The binder covers a surface on a HAD family hydrolase from Actinomycetota. At one end, a tryptophan and a proline lie beside a glycine-containing loop with accessible backbone. At the other, a second tryptophan and a histidine sit among charged side chains.

Target: MSQARSGVLIDLDGTLVDSVYLHVIAWQEALQRHGHTVPTADVHSAVGMGSDRLVPWLVGGTVPDAEAVSSEHTARFLELVDRARETRGATALLEDLRRRGVAHVVASSASGEESTALIEALGTEPPVIDSEAVSASKPAPDLLLAGCEQLEIAPERAVLVGDSPWDAEAAQRVGIGMIGVRTGGFSDELLFRHGARDVVPDPRALIGRL

Starting binder, a 74-residue minibinder: SLEEIVEEAKELLRKGDKDAARKEAEVLLEAVADGKITKGEAFYIFFDVLEDAEIPDEVKRAFRDALKKALGFQ

Structure prediction before any mutation:
């Protein structure tokens, strides 16, 4: 007899796959090729946001070529993604959740092509929901709500594991508790400021604890 | 409503300069602190501002920079 269900939502880029700085390189190149000079540190600060929001956020003005920049980013990222490795403990955490029967889904804001490549780099096949399932990207909570729907749990029964302030903002908006990981290169202070409830070094720290 | 707040912000920014942009950002951030709007709603307002063709790019950037700094990305 089912009572209240709990479950885990897990971000892909920066959380399970060490891909944030590959995205940074791909975005910087795409922006530069389209005439937008953006400091690389600023690009990093925006990784985790959906591409439709990232480009206007970084450029700050009228961006008639935003879709072309996003397409260029995807092409550049796909040339780099085979360099990506799992974050410390990522596949072990996924196996731990599977073995213990903990409901979980990987929530990817990446395009279908990027998500496929990232899952291949991860080397295991967890349940995944990606950006094609939703109409609004981070920091909007839509992907997280879709994950809760797939797991058939209420948002207050879910925990998000994520690496970016954009994950934290999305989770906070709908009452999902977030545990941050440092593997995206964002500071503890920034993650807490945007709503993380706890911060751990990497997915290995969460094995047996979710 | 949020749509009314957005249109009022746009009207001010269309007629304003960089100082008006910074002041409008402060107004929105105070509204977030007071619980009158959420941070997510402030992001929505910013992205809707970016789509407005009548707001000069320099005003949009000043607005973005003020919000960015207050959100801890400095």
């Amino acid at each position: 007899m089912s009572q209240a269900r709990s479950g885990v939502l897990i971000d892909l880029d920066g959380t399970l796959v060490d891909s944030v700085y590959l995205h940074v390189i791909a975005w910087q190149e795409a922006l530069q090729r389209h005439g937008h000079t953006v400091p690389t540190a600023d690009v990093h600060s925006a990784v985790g946001m959906g591409s439709d929001r990232l480009v206007p956020w970084l450029v700050g003005g009228t961006v008639p070529d935003a879709e072309a920049v996003s397409s260029e980013h995807t092409a550049r990222f796909l040339e780099l993604v085979d360099r990506a490795r799992e974050t410390r403990g990522a596949t072990a955490l996924l196996e731990d959740l599977r073995r213990r029967g903990v409901a979980h889904v990987v929530a990817s804001s990446a395009s279908g092509e990027e998500s496929t490549a990232l899952i291949e780099a991860l080397g295991t096949e967890p349940p995944v929901i990606d950006s094609e399932a939703v109409s609004a990207s981070k920091p909007a909570p839509d992907l997280l709500l879709a994950g809760c729907e797939q797991l058939e749990i209420a948002p207050e029964r879910a925990v998000l594991v994520g690496d970016s302030p954009w994950d934290a903002e999305a989770a906070q908006r709908v009452g999902i508790g977030m545990i941050g990981v440092r593997t995206g290169g964002f500071s503890d202070e920034l993650l807490f400021r945007h709503g993380a409830r706890d911060v751990v070094p990497d997915p290995r720290a969460l094995i047996g604890r979710l | 409503s949020l749509e009314e707040i957005v249109e009022e912000a746009k009207e001010l920014l269309r007629k304003g300069d960089k100082d008006a942009a910074r002041k409008e950002a402060e107004v929105l951030l105070e509204a977030v602190a007071d619980g009158k709007i959420t941070k997510g709603e402030a992001f929505y307002i910013f992205f809707d501002v970016l789509e407005d063709a009548e707001i000069p790019d320099e005003v949009k950037r000043a607005f973005r920079d003020a919000l960015k700094k207050a959100l801890g990305f400095q």

The structures are computed, and each outcome reflects a prediction about the interface rather than a measured affinity.

Helices 3 and 4 of the binder make most of the contacts, joined by its Phe73 in the terminal loop. Each step mutates the parent sequence, the best binder so far, and is compared with it. Mutations always refer to the binder and arrive together, so none can be judged alone.

## Step 1: Leucine, tyrosine, lysine

Is F47L+R61Y+R64K predicted to leave binding unchanged? No, it drops sharply, and no reliable complex emerges. In the parent, binder Phe47 rests on target Arg53 and Trp57, Arg61 touches target Gly60, and Arg64 hydrogen-bonds to the backbone of target Trp57 and Leu58. Lysine keeps the charge but may not reproduce arginine's bonding geometry.

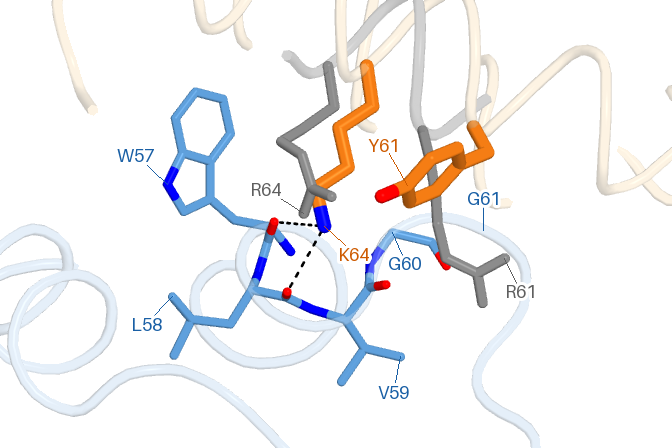
R64K and R61Y near target Trp57, Leu58 and Gly60, with old side chains gray, new ones orange and target residues blue. Dashes in these pictures mark polar contacts in a single prediction; the text counts only contacts that most of the models share.

## Step 2: Aspartate, histidine, isoleucine

Does the prediction favour E41D+L50H+R61I or disfavour it? It strongly favours it. On helix 3, Asp41 forms a salt bridge with target Arg173, where glutamate had no steady partner. His50 keeps leucine's contact with target Pro56, reaches Gly61 and hydrogen-bonds to the Gly60 backbone. On helix 4, Ile61 covers both target glycines, whose lack of side chains probably allows close packing. This becomes the parent sequence.

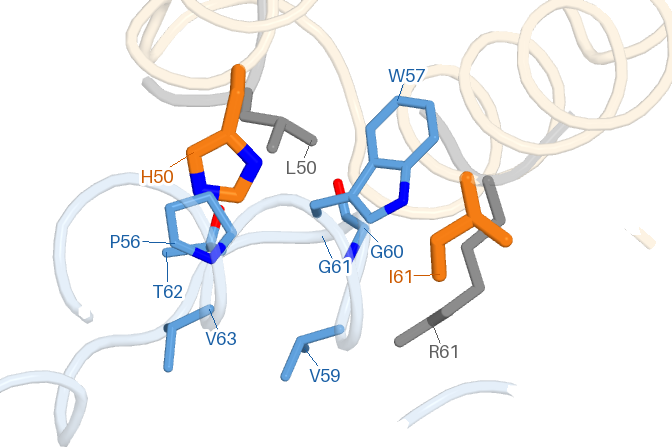
L50H and R61I beside target Pro56, Gly60 and Gly61.

## Step 3: Tyrosine, glutamate, methionine

Plainly put, is K39Y+Y44E+L71M expected to help or harm binding? Neither, really, so the parent stays. Glu44 pairs with target Arg53 and Arg173, where tyrosine had no lasting contact, and Met71 adds packing on target Trp166 and His194. However, Tyr39 gives up lysine's hydrogen bond to the target Arg193 backbone, and binder Phe43 leaves target Glu169 and His194. Gains and losses may cancel.

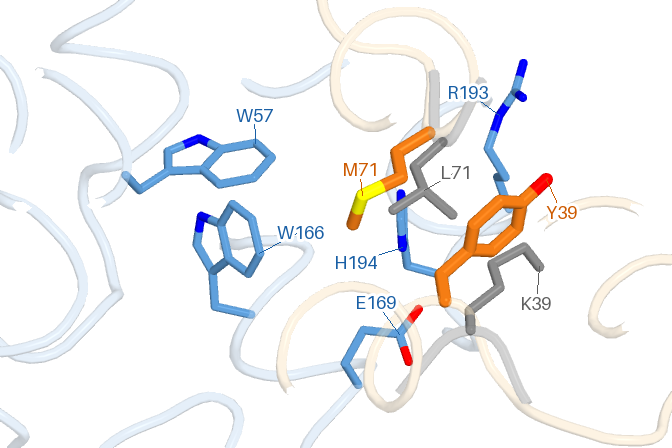
L71M and K39Y near target Trp166, Glu169, Arg193 and His194.

## Step 4: Glutamate, tryptophan, asparagine

Does K39E+F47W+D57N leave predicted binding as it is? No, it goes down. Glu39 trades lysine's backbone hydrogen bond to target Arg193 for a salt bridge, the larger Trp47 reaches target Met49, and Asn57 keeps aspartate's bonds to target Thr62. Binder Phe43 loses target Pro139, Glu169 and His194, which may outweigh the additions.

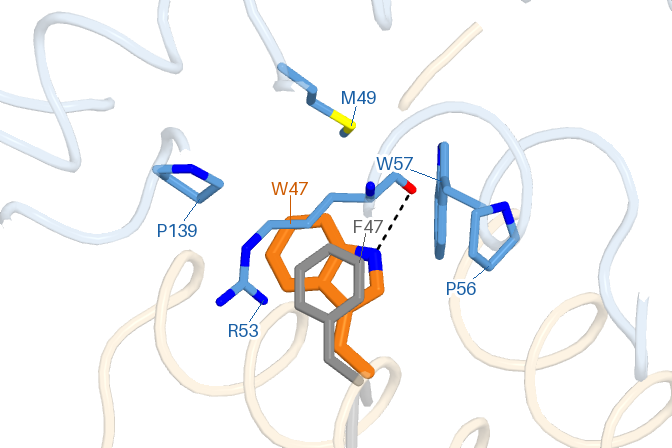
F47W among target Met49, Arg53 and Pro139.

## Step 5: Leucine, proline, phenylalanine

Is F47L+R64P+L71F predicted to favour binding or disfavour it? It heavily disfavours it, leaving the binder's placement uncertain. Leu47 removes the ring lying on target Arg53 and Pro139. Proline cannot make Arg64's hydrogen bonds and may distort helix 4, which also carries position 71 and its backbone bond to target His194.

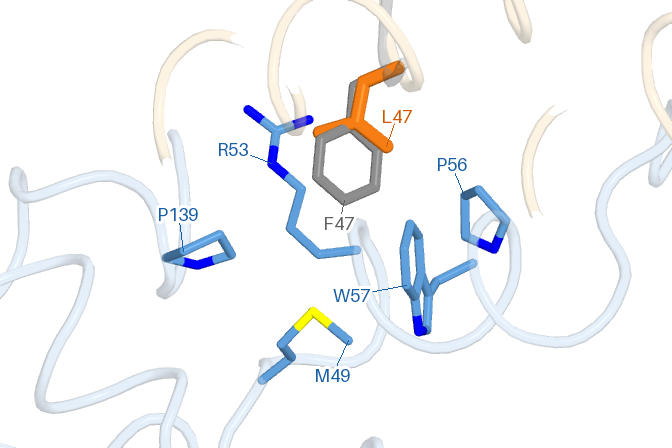
F47L, laid onto the parent's pose, near target Arg53, Trp57 and Pro139.

## Step 6: Valine, glutamate, methionine

Does A25V+Y44E+L71M help or harm in the prediction? It helps, and becomes the parent sequence. Glu44 again bridges target Arg53 and Arg173, putting an acid between positive charges. Met71 packs on target His194 and adds a backbone hydrogen bond to Arg193. Position 25, on helix 2, has no steady target contact before or after. Compared with step 3, keeping Lys39 may matter, although Val25 could contribute indirectly.

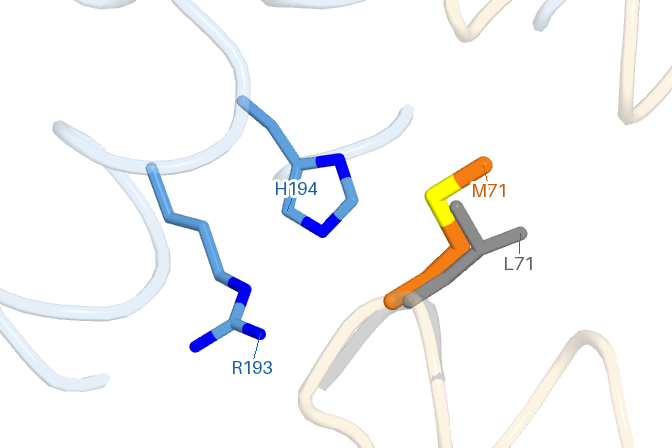
L71M beside target Arg193 and His194.

## Step 7: Arginine, threonine, leucine

Is binding expected to stay the same with K39R+F46T+A70L? No, it falls a long way. Arg39 improves on lysine's contacts, adding a salt bridge to target Glu169 and a hydrogen bond to Gln172. But the small Thr46 loses phenylalanine's contact with target Pro56, and Leu70 loses alanine's backbone bond to target Arg193. The extra polar bonds apparently cannot compensate.

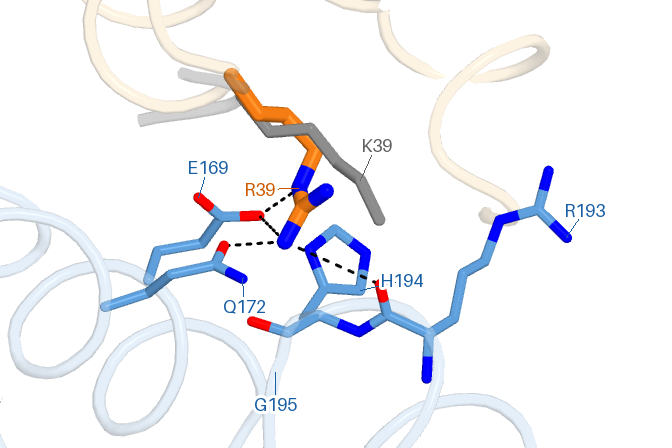
K39R near target Glu169, Gln172, Arg193 and His194.

## Step 8: Valine, alanine, asparagine

Does modelled binding gain or lose from I61V+L67A+K68N? It loses greatly. All of these shorten side chains on helix 4. Val61 no longer reaches target Gly61, Ala67 only grazes the target Trp57 that leucine packed against, and Asn68 loses lysine's salt bridge to target Asp42. This helix seems to need reach.

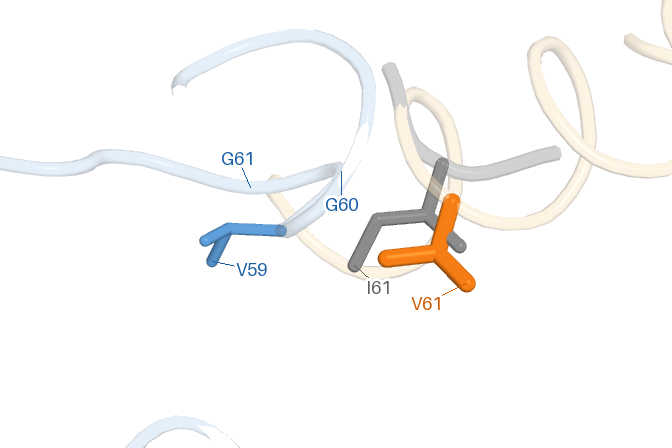
I61V beside target Val59, Gly60 and Gly61.

## Step 9: Methionine, leucine, glutamine

Simply put, is F47M+R64L+L67Q predicted to help or harm? It harms binding badly. Met47 keeps target Arg53 and Pro56 but loses Trp57 and Pro139. Leu64 still touches target Trp57 but cannot hydrogen-bond through its side chain, and polar Gln67 abandons that tryptophan. Loosening the grip around it is a likely cause.

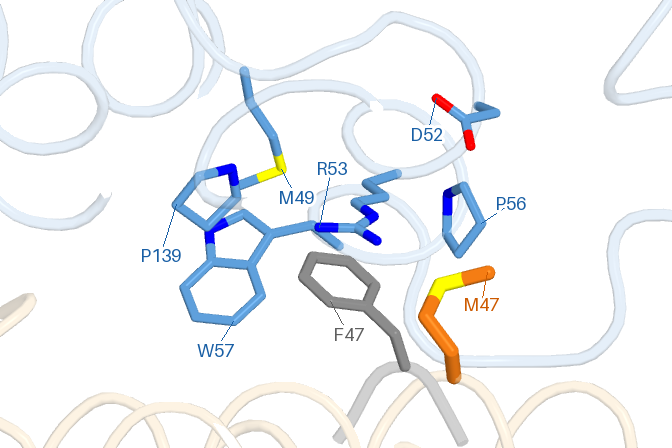
F47M among target Arg53, Pro56, Trp57 and Pro139.

## Step 10: Valine, aspartate, proline

Does F46V+F47D+R64P leave computed binding unchanged? No, it plunges, with no trustworthy docked arrangement. The parent's Phe46 and Phe47 both cover target Pro56 and Trp57. Valine offers less surface, aspartate brings charge to this nonpolar patch, and proline again removes the binder's Arg64.

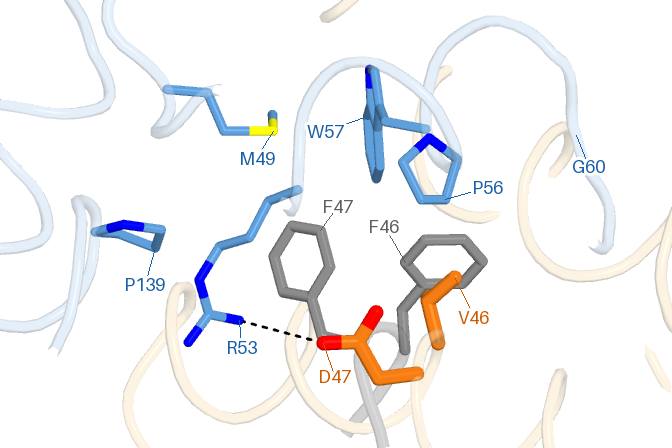
F47D and F46V near target Arg53, Pro56 and Trp57.

## Step 11: Histidine, aspartate, valine

Is F43H+H50D+I61V expected to favour binding or disfavour it? It strongly disfavours it. Binder Phe43 spans target Trp57, Pro139, Trp166, Glu169 and His194. Histidine hydrogen-bonds to Glu169 but loses Pro139 and His194. Asp50 drops histidine's bond to the target Gly61 backbone, and Val61 loses that glycine too, so both ends probably loosen.

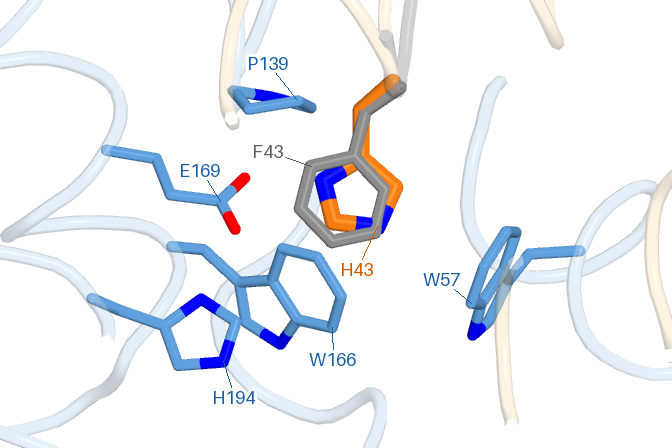
F43H among target Trp57, Pro139, Trp166, Glu169 and His194.

## Step 12: Leucine, valine, tyrosine

Would F43L+I61V+R64Y help or harm predicted binding? It harms it severely. Leu43 is hydrophobic but misses target Trp166 and His194, suggesting that a broad ring fits better. Val61 scarcely meets the target's glycine loop, and Tyr64 exchanges arginine's backbone hydrogen bonds for contact with target Gly60.

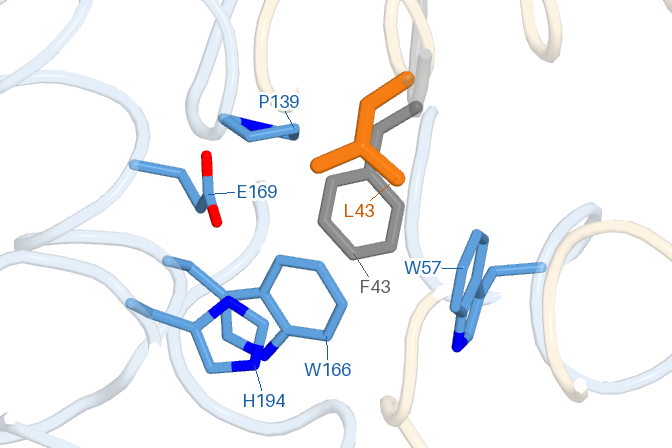
F43L near target Trp57, Pro139, Trp166 and His194.

## Step 13: Alanine, tyrosine, glutamine

Is T38A+G40Y+F73Q predicted to leave binding unchanged? No, it declines. Loop position 38 only brushes target Arg173 either way. Tyr40 packs on target Pro139, Ala140 and Arg173, but glycine's backbone bond to Glu169 disappears, as does binder Glu44's salt bridge to Arg173. Gln73 hydrogen-bonds to target His194 while losing phenylalanine's packing on Ser45, Pro165 and Leu190. Either trade could be responsible.

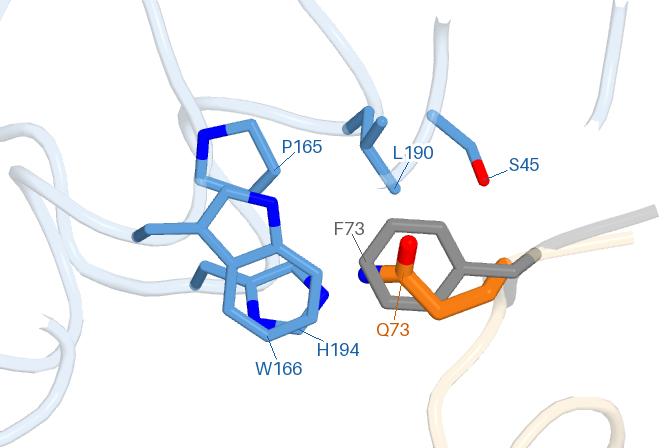
F73Q among target Ser45, Pro165, Trp166, Leu190 and His194.

## Step 14: Tyrosine, tyrosine, phenylalanine

Does the prediction favour or disfavour K39Y+H50Y+I61F? It disfavours it. Tyr50 extends along the target loop, bonding to the Val63 backbone instead of Gly61. Phe61 makes a backbone hydrogen bond to target Gly60 but loses isoleucine's packing, perhaps through excess bulk. With Tyr39, binder Phe43 again leaves target Glu169 and His194.

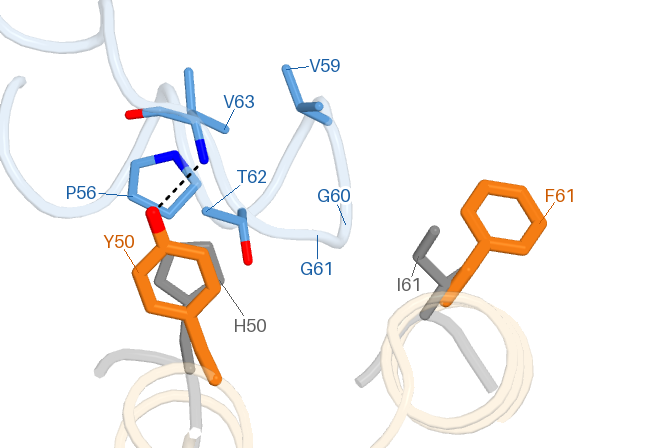
H50Y and I61F along target Gly60, Gly61, Thr62 and Val63.

## Step 15: Tyrosine, leucine, serine

In plain terms, is K39Y+R64L+K68S expected to help or harm? It harms binding greatly. Leu64 and Ser68 still touch target Trp57, but arginine's backbone hydrogen bonds and lysine's salt bridge to target Asp42 are gone. Tyr39 also loses its bond to target Arg193. Packing alone seems a poor substitute for these polar links.

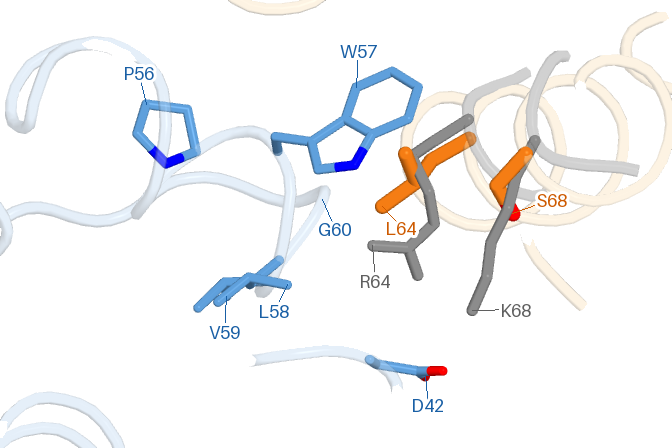
R64L and K68S near target Asp42, Trp57 and Leu58.

## Step 16: Tyrosine, methionine, alanine

Does predicted binding hold steady with F43Y+E44M+L67A? No, it goes down. Tyr43 keeps only target Glu169 and His194. Uncharged Met44 touches target Arg53 and Arg173 without glutamate's salt bridges. Ala67 hardly reaches target Trp57, which also loses binder Phe43's and Phe46's packing, so lost charge pairing and thinner coverage may both count.

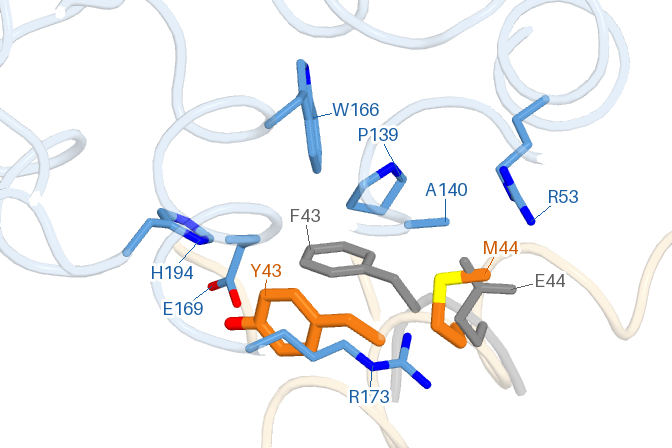
F43Y and E44M near target Arg53, Glu169, Arg173 and His194.

## Step 17: Tyrosine, valine, leucine

Is K39Y+I45V+F73L predicted to favour binding or disfavour it? Neither, it seems, and the parent stays. Tyr39 retains no bond to target Arg193 and packs on His194, while binder position 45 stays without a steady partner. Leu73 keeps target Trp166 and Leu190 but loses phenylalanine's other contacts. Binder Met71 now reaches target Trp166, possibly making up some of the difference.

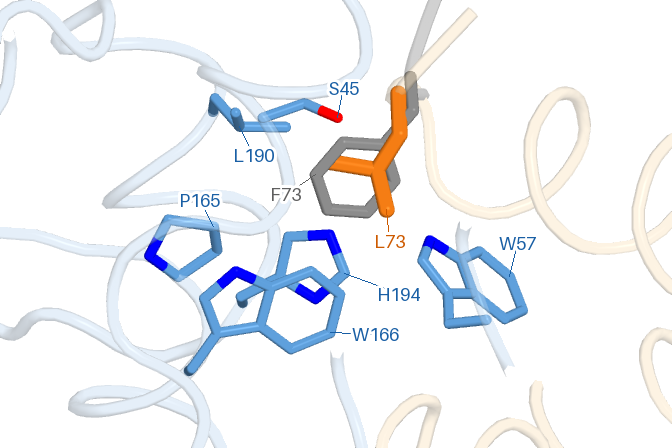
F73L near target Pro165, Trp166, Leu190 and His194.

## Step 18: Tyrosine, glutamine, methionine

Does F43Y+F47Q+R64M help or harm modelled binding? It harms it considerably. Tyr43 keeps most of phenylalanine's contacts this time, but Gln47 merely skims target Arg53. Met64 cannot make arginine's hydrogen bonds to the target Trp57 and Leu58 backbone. Binder Lys68 takes them over but gives up target Asp42. The changes at 47 and 64 look the likelier causes.

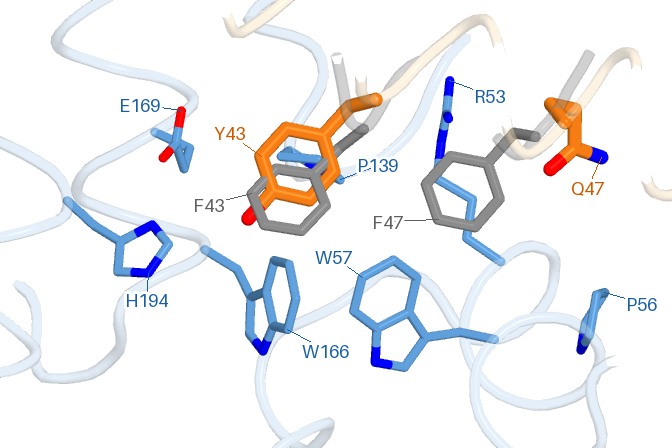
F43Y and F47Q near target Arg53, Trp57, Pro139 and Trp166.

## What the target wants

The best design comes from step 6 and carries A25V+E41D+Y44E+L50H+R61I+L71M. Its modelled interface is confident, and it is predicted to bind far better than the start.

Final binder: SLEEIVEEAKELLRKGDKDAARKEVEVLLEAVADGKITKGDAFEIFFDVHEDAEIPDEVKIAFRDALKKAMGFQ

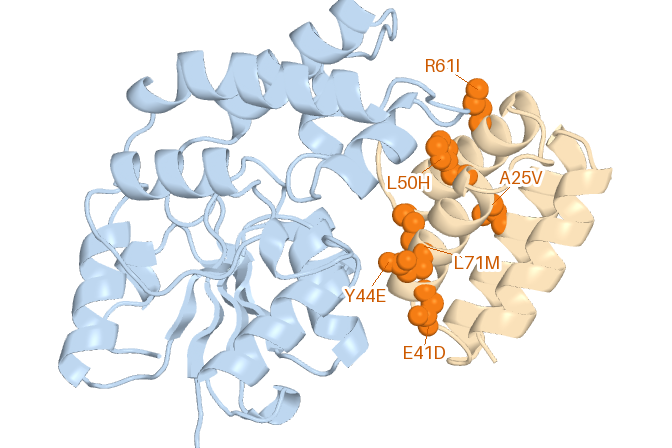
The final complex, with the target pale blue, the binder pale orange and side chains that differ from the start as orange spheres.

The predictions favour phenylalanines at binder positions 43, 46 and 47, with Leu67, around target Trp57. They also favour binder Arg64 bonding to the backbone there and Lys68 pairing with target Asp42. Every variant replacing Phe43, Phe47 or Arg64 fares worse, though always alongside other mutations.

Along the target's glycine loop, the preferred binder has His50 for packing and hydrogen bonding, Ile61 for close nonpolar contact, and Asp57 and Lys60 bonding to target Thr62. Target Arg173 and Arg53 suit acids at binder positions 41 and 44. Near target Arg193 and His194, the favoured design keeps Lys39, small residues at 40 and 70, and hydrophobic Met71 and Phe73, although a variant with Tyr39 and Leu73 does about as well.

The predictions argue against shrinking the side chains around target Trp57 or making its nonpolar partners polar, putting proline in helix 4, and gaining peripheral contacts at the expense of the central packing.